# Substitutions in a minibinder against an anaphase-promoting complex subunit 2 domain

A phenylalanine, set in a helix among methionines, is the most distinctive residue of the site considered here. The target is the anaphase-promoting complex subunit 2 C-terminal domain-containing protein from Protostomia, and the sequence shown may be a single domain of it. All structures and effects on binding described below come from computational prediction, and none has been measured in a laboratory.

Target sequence: MFASQVFWSYILGMLTNLGGLSLDRIHSMLRMFALGGVSEAGECTRQQLRHFLEGKLREGQLICEDDLYKLP

Starting minibinder, 82 residues: PSKDKKMIKKILKIIKKILDILFLLIVELKKEKKNKKAKKIIKILKKIMKPLVKLGRKLVKEYGDDDDFVYFLKFMESVAKN

Predicted starting complex, target first:
């Protein structure tokens, strides 16, 4: 089961504090955040992350420019 | 010392876990938007994060070559500054 609220909190924090990031960078950093047993965040595949981000794009909570995901 | 190579790795893992916990606490406290005491606690947590990030950067410089951990520390530094 995917803990999307925690997952989104990490991504939102990254983009707020670091600016625009590529899919691969976000994916790599999410694997770093797997707090000892939060397997859902650490088990997120690149494709799962892409689909999640595409959902956020459709909702207007993200934009993507030059392969970088940013906050609007 | 040179014989503590594995000890430095363990210390870096502990720093990572502490910083992750501090960030998650900040995320939870931010959910209480009307709670002004939560904002003050967030500031205290950020003050705790700063020396840990500094220590982590120093240890990575002396020992590590893990780009992902460098990015992790950069993220936590930015969180602590805001």
């Amino acid at each position: 089961m995917f803990a999307s609220q925690v997952f989104w909190s990490y991504i939102l924090g990254m983009l707020t504090n670091l600016g625009g990031l590529s899919l691969d960078r976000i994916h790599s950093m999410l694997r770093m955040f797997a707090l000892g047993g939060v397997s859902e965040a650490g088990e997120c595949t690149r494709q799962q992350l892409r689909h999640f981000l595409e959902g956020k794009l459709r909702e207007g909570q993200l934009i993507c420019e030059d392969d970088l995901y940013k906050l609007p | 010392p040179s014989k503590d190579k594995k000890m430095i790795k363990k210390i870096l893992k502990i720093i990572k876990k502490i910083l992750d916990i501090l960030f998650l606490l900040i995320v939870e406290l931010k959910k209480e938007k009307k709670n002004k005491k939560a904002k003050k606690i967030i500031k205290i947590l950020k003050k705790i994060m700063k020396p840990l990030v500094k220590l982590g950067r120093k240890l990575v410089k002396e020992y590590g070559d893990d780009d992902d951990f460098v990015y992790f520390l950069k993220f936590m530094e930015s969180v602590a500054k805001n």

Each trial is compared with the parent sequence, meaning the best design up to that point.

Trial 1. Y71E replaces a tyrosine in binder helix 3 with glutamate. The starting design cannot be placed reliably on the target, so the partners of Tyr71 are unknown. The variant ranks worse. Its placement is also uncertain, and contacts cannot explain the result.

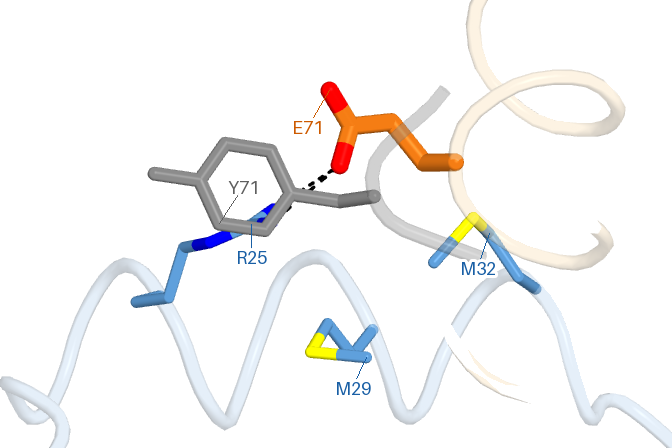
Y71E near target Arg25, Met29 and Met32, with the old side chain in gray, the new one in orange and target residues in blue. Only one of the repeated predictions is pictured each time, with dashes for its possible hydrogen bonds; a bond that most other predictions lack is treated as absent in the text.

Trial 2. L24Q puts a polar amide in binder helix 1, and K34G removes a lysine side chain from a binder loop. Neither original residue has known contacts. Together the substitutions are expected to hurt. The binding mode remains unresolved, and their separate effects cannot be distinguished.

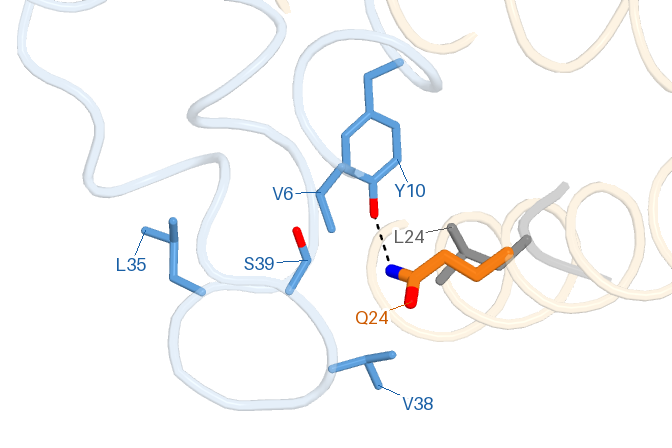
L24Q, shown with target Val6, Tyr10, Leu35, Val38 and Ser39.

Trial 3. F69I exchanges an aromatic ring in binder helix 3, again with unknown partners, for a branched aliphatic side chain. The ranking is essentially unchanged. No dependable complex emerges, and the starting design remains the parent sequence.

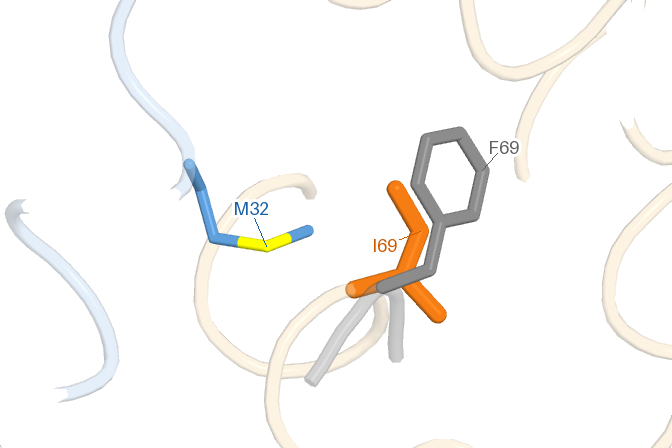
F69I beside target Met32.

Trial 4. F23Y adds a hydroxyl in binder helix 1, while Y71L puts leucine in helix 3. Contacts cannot be assigned to either old residue. The pair outperforms the parent sequence in silico and is carried forward. An interface can now be described: binder Tyr23 lies against target Tyr10 and hydrogen-bonds to the backbone of target Ser9, and binder Leu71 sits among target Leu18, Arg25 and Met29. Leucine plausibly fits this largely nonpolar patch better than tyrosine or glutamate, although either substitution could account for the gain.

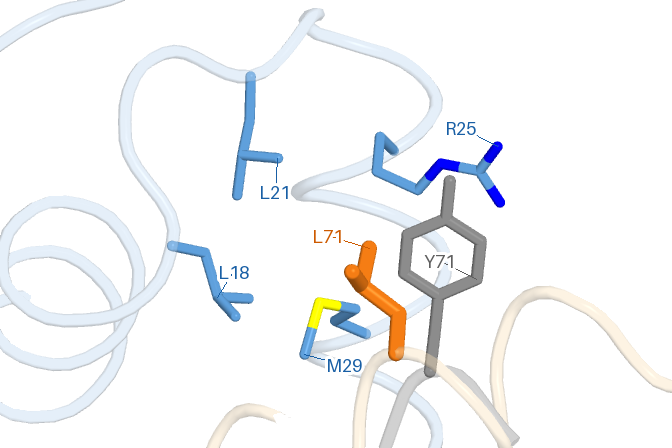
Y71L among target Leu18, Leu21, Arg25 and Met29.

Trial 5. L24P and M76L alter binder Leu24, which rests against target Tyr10 and Leu35, and binder Met76 in helix 3, which only grazes target Phe33. Predicted binding is weaker. The binder loses its defined position on the target. Proline lacks the backbone NH that a helix uses for hydrogen bonding and may distort helix 1, but a contribution from M76L cannot be excluded.

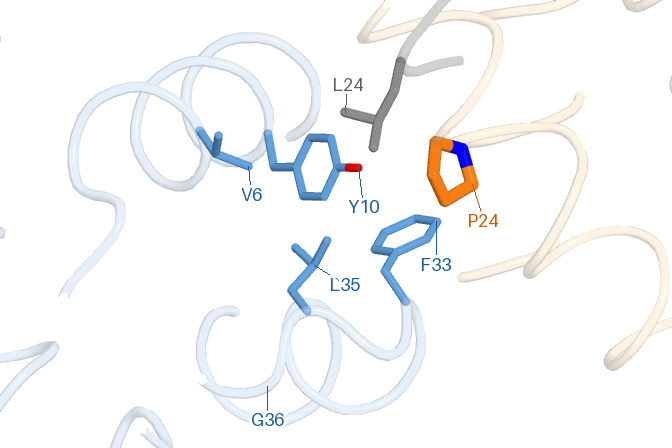
L24P with target Val6, Tyr10, Phe33, Leu35 and Gly36.

Trial 6. F69I is now made in a parent sequence where binder Phe69 touches target Met32. The variant ranks about the same and is not retained. Ile69 also reaches that methionine, suggesting that the contact does not require a ring.

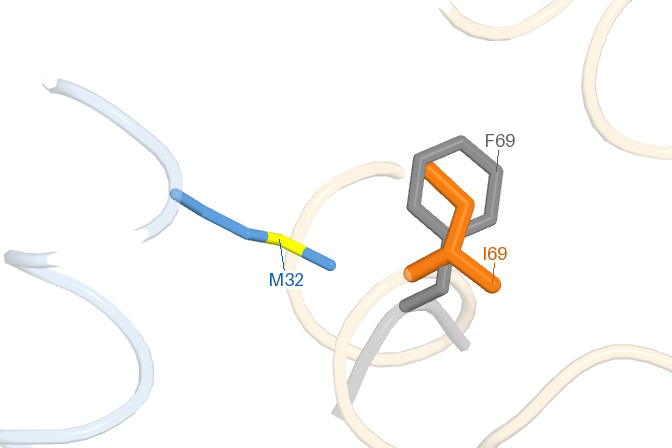
F69I and the neighboring target Met32.

Trial 7. K16R keeps the positive charge of Lys16, a residue in binder helix 1 that lies along target Met32. Predicted binding is little altered, and lysine stays. Arg16 preserves the contact and adds a hydrogen bond to the Met32 backbone, while binder Phe75 gains contact with target Met29. The hydrogen bond may bring little because it replaces similar bonds to water.

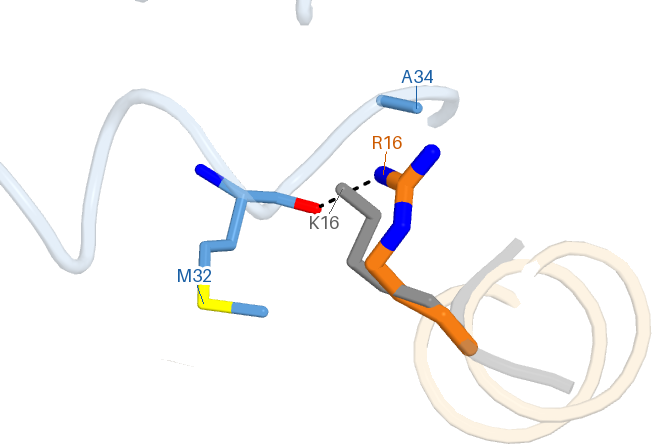
K16R near target Met32 and Ala34.

Trial 8. F69Y adds a hydroxyl to the binder ring that meets target Met32. The substitution is neutral in silico and is not kept. Tyr69 maintains the contact. With phenylalanine, isoleucine and tyrosine all comparable, this position appears tolerant of differently shaped hydrophobic side chains.

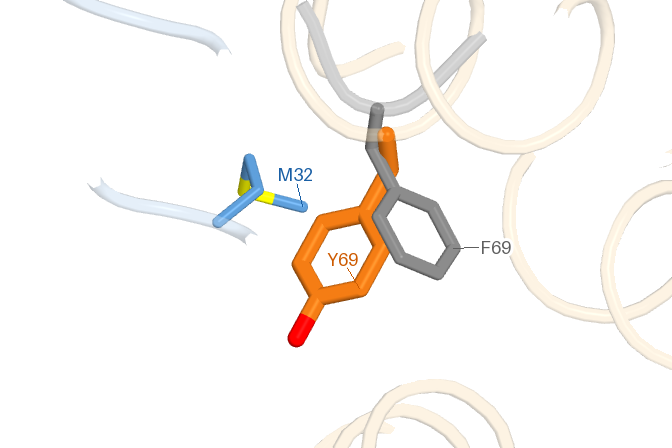
F69Y alongside target Met32.

Trial 9. D68Y replaces Asp68 in binder helix 3, which forms a salt bridge with target Arg25 and touches target Met32. The variant ranks far worse. It has no reliable bound arrangement. Loss of the charge pair is a likely cause, and the much bulkier ring may also be hard to accommodate.

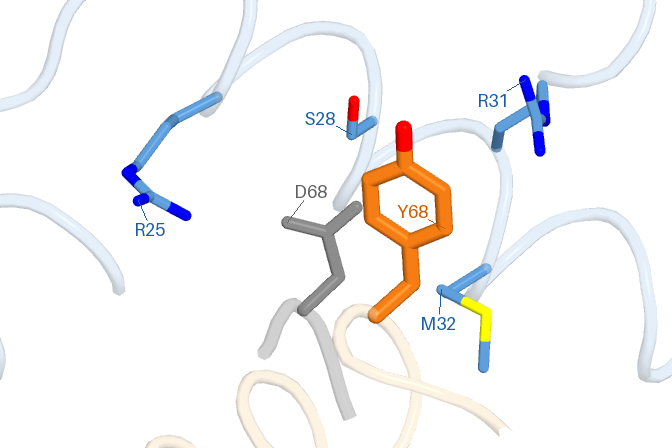
D68Y with target Arg25, Ser28, Arg31 and Met32.

Trial 10. F75I changes Phe75 in binder helix 3, whose ring nestles among target Gly13, Met14, Asn17, Leu18 and Phe33. This is predicted to diminish binding greatly. The complex is no longer well defined. Because target Gly13 has no side chain, it probably leaves a hollow that a flat ring can fill and the shorter, branched isoleucine cannot.

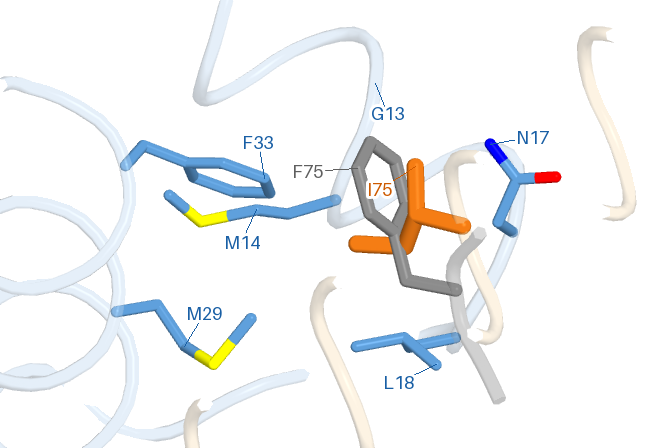
F75I amid target Gly13, Met14, Asn17, Leu18, Met29 and Phe33.

Trial 11. F72Y adds a hydroxyl to Phe72 in binder helix 3, which leans on target Met32 and Phe33. The variant underperforms in silico. Tyr72 keeps these partners and binder Phe75 gains target Met29, but binder Asp20 loses its contact and hydrogen bond with target Tyr10, along with its hydrogen bond to the backbone of target Leu35. A hydroxyl may be awkward in these nonpolar surroundings and shift the neighboring helix.

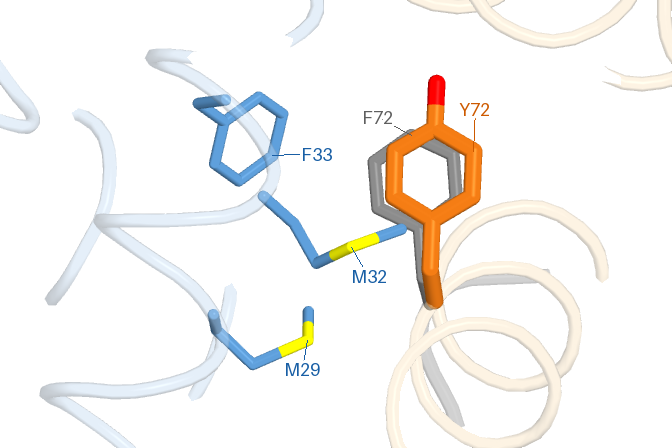
F72Y facing target Met29, Met32 and Phe33.

Trial 12. L24D and L71D put aspartate in place of two binder leucines, the first touching target Tyr10 and Leu35, the second target Leu18, Arg25 and Met29. Predicted binding is much weaker. No trustworthy placement remains. Burying carboxylates against nonpolar side chains is probably costly, even with target Arg25 nearby. This agrees with Y71E, although the loss cannot be divided between the two positions.

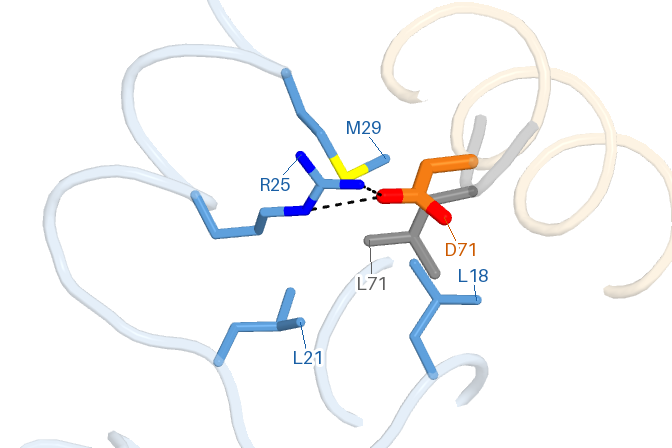
L71D near target Leu18, Leu21, Arg25 and Met29.

Trial 13. D20V replaces Asp20 in binder helix 1, which touches target Tyr10, Phe33 and Leu35 and hydrogen-bonds to Tyr10 and to the target backbone at Ala34 and Leu35. The variant ranks better and becomes the parent sequence. Val20 contacts only target Phe33. Binder Asp68 and Phe75 gain contacts with target Ser28 and Met29, respectively, while binder Ile21 leaves target Leu35 and binder Tyr23 loses its hydrogen bond to target Ser9. The aspartate's hydrogen bonds probably fail to repay the cost of removing water from its charge, a cost that valine avoids.

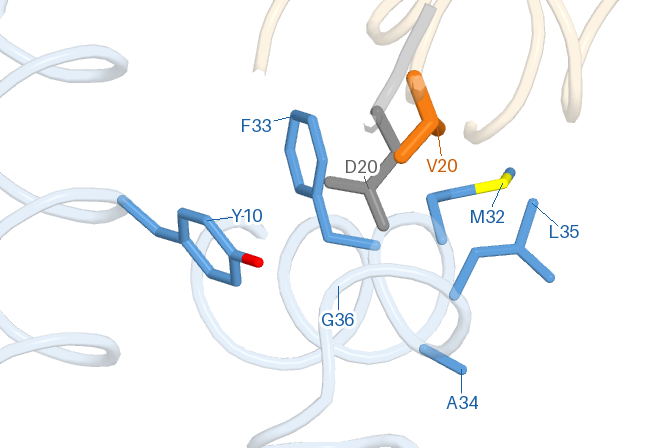
D20V with target Tyr10 and the stretch from Met32 to Gly36.

Trial 14. F72E places glutamate where the ring of binder Phe72 meets target Met32 and Phe33. The substitution is expected to hurt severely. The binder can no longer be positioned with confidence, probably because a broad hydrophobic contact gives way to a charge that these target residues cannot compensate.

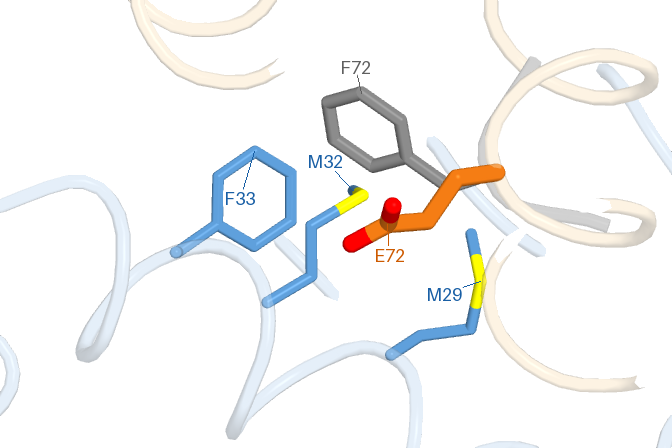
F72E beside target Met29, Met32 and Phe33.

Trial 15. M76L and S78Y both fall in binder helix 3. Met76 touches target Phe33, and Ser78 sits against target Asn17, hydrogen-bonding to its side chain and backbone. The pair underperforms by a wide margin in silico. New contacts cannot be assigned reliably. Tyrosine may be too large to reproduce the close polar fit of serine, but M76L, also present in trial 5, is never tested alone and may contribute.

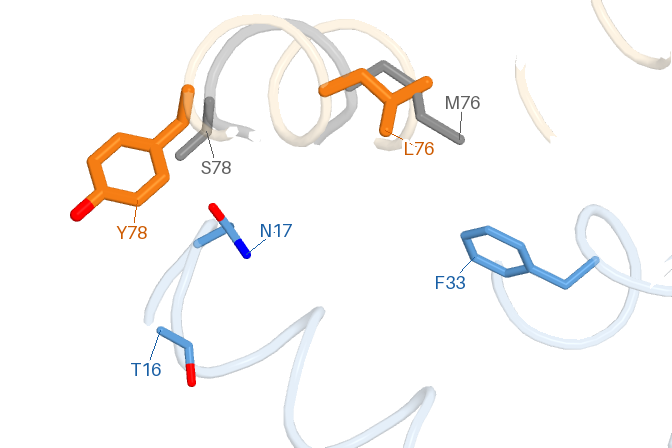
S78Y and M76L, with the variant laid onto the earlier design's pose, near target Thr16, Asn17 and Phe33.

Trial 16. F72I offers a smaller hydrophobic side chain where binder Phe72 meets target Met32 and Phe33. The design ranks worse. Ile72 retains Met32 but no longer reaches Phe33. Binder Asp67 gains a salt bridge with target Arg25, while binder Asp68 and Phe69 lose their contacts with target Ser28 and Met32, respectively. Taken with the tyrosine and glutamate variants, this suggests that position 72 needs both the reach and the wholly nonpolar ring of phenylalanine.

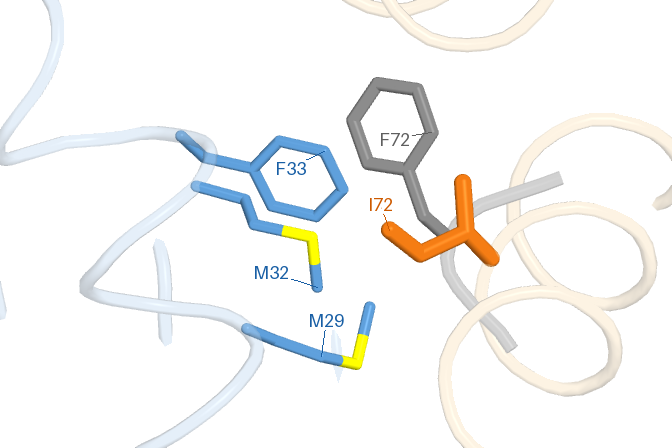
F72I against target Met29, Met32 and Phe33.

Trial 17. K16L substitutes leucine for binder Lys16, which contacts target Met32. It is predicted to boost binding substantially and is retained. Leu16 covers target Met32, Leu35 and Gly36. Binder Asp68 now rests on target Met32 in place of Ser28, and binder Phe75 and Met76 lose contact with target Met29 and Phe33, respectively. Since arginine makes little difference in an earlier parent sequence, the benefit probably comes from presenting an uncharged, branched side chain to this hydrophobic stretch.

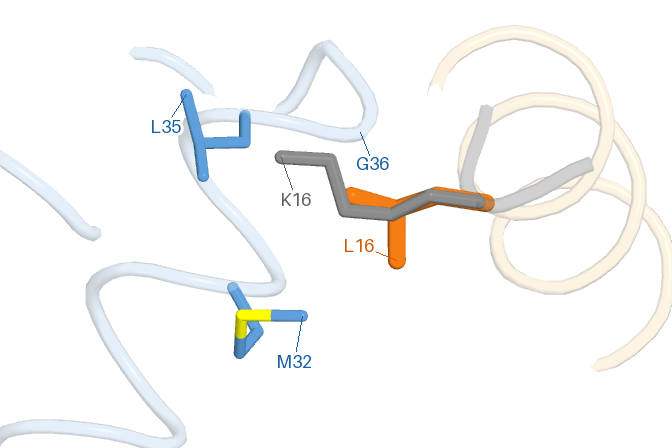
K16L with target Met32, Leu35 and Gly36.

The design from trial 17 is the best overall. It carries K16L, D20V, F23Y and Y71L, ranks far better than the starting design, and has a confidently predicted interface.

Final sequence: PSKDKKMIKKILKIILKILVILYLLIVELKKEKKNKKAKKIIKILKKIMKPLVKLGRKLVKEYGDDDDFVLFLKFMESVAKN

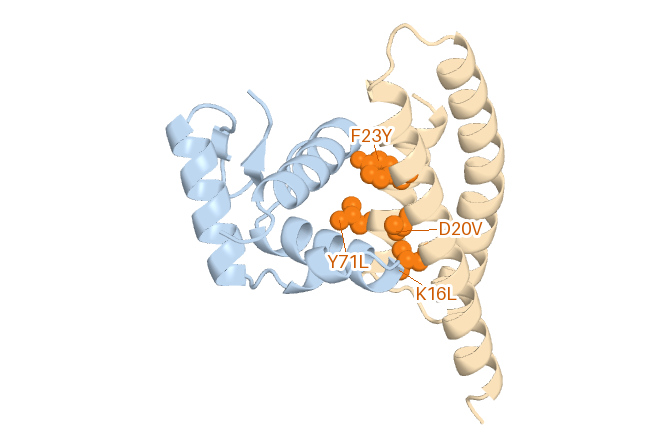
The whole final complex, with the target in pale blue, the binder in pale orange and the side chains that differ from the start as orange spheres.

The predictions favor a binder that covers target Met32 and Phe33 and their surroundings with a largely nonpolar face built from helices 1 and 3. On binder helix 3, they favor phenylalanine at position 72, against target Met29, Met32 and Phe33, and at position 75, over target Gly13 and its neighbors. On helix 1, they favor aliphatic residues over charged ones, with leucine at 16 and valine at 20. Binder Leu71, Tyr23 and Leu24 extend this face toward target Leu18, Phe33 and Tyr10, respectively, although their support comes from paired substitutions. Binder position 69 accepts phenylalanine, isoleucine or tyrosine.

Small polar side chains are favored where the target offers polar partners. Binder Asp68 pairs with target Arg25 in an earlier parent sequence and hydrogen-bonds to target Ser28 in the final model, while binder Ser78 and the backbone of binder Val79 hydrogen-bond to target Asn17. The predictions disfavor acidic residues at binder positions 20, 71 and 72, isoleucine at 72 or 75, and tyrosine at 68 or 72. With less certainty, they also disfavor proline or polar residues at 24 and a bulky ring at 78. On the hydrophobic part of this site, a well-fitting nonpolar side chain does more for predicted binding than additional hydrogen bonds.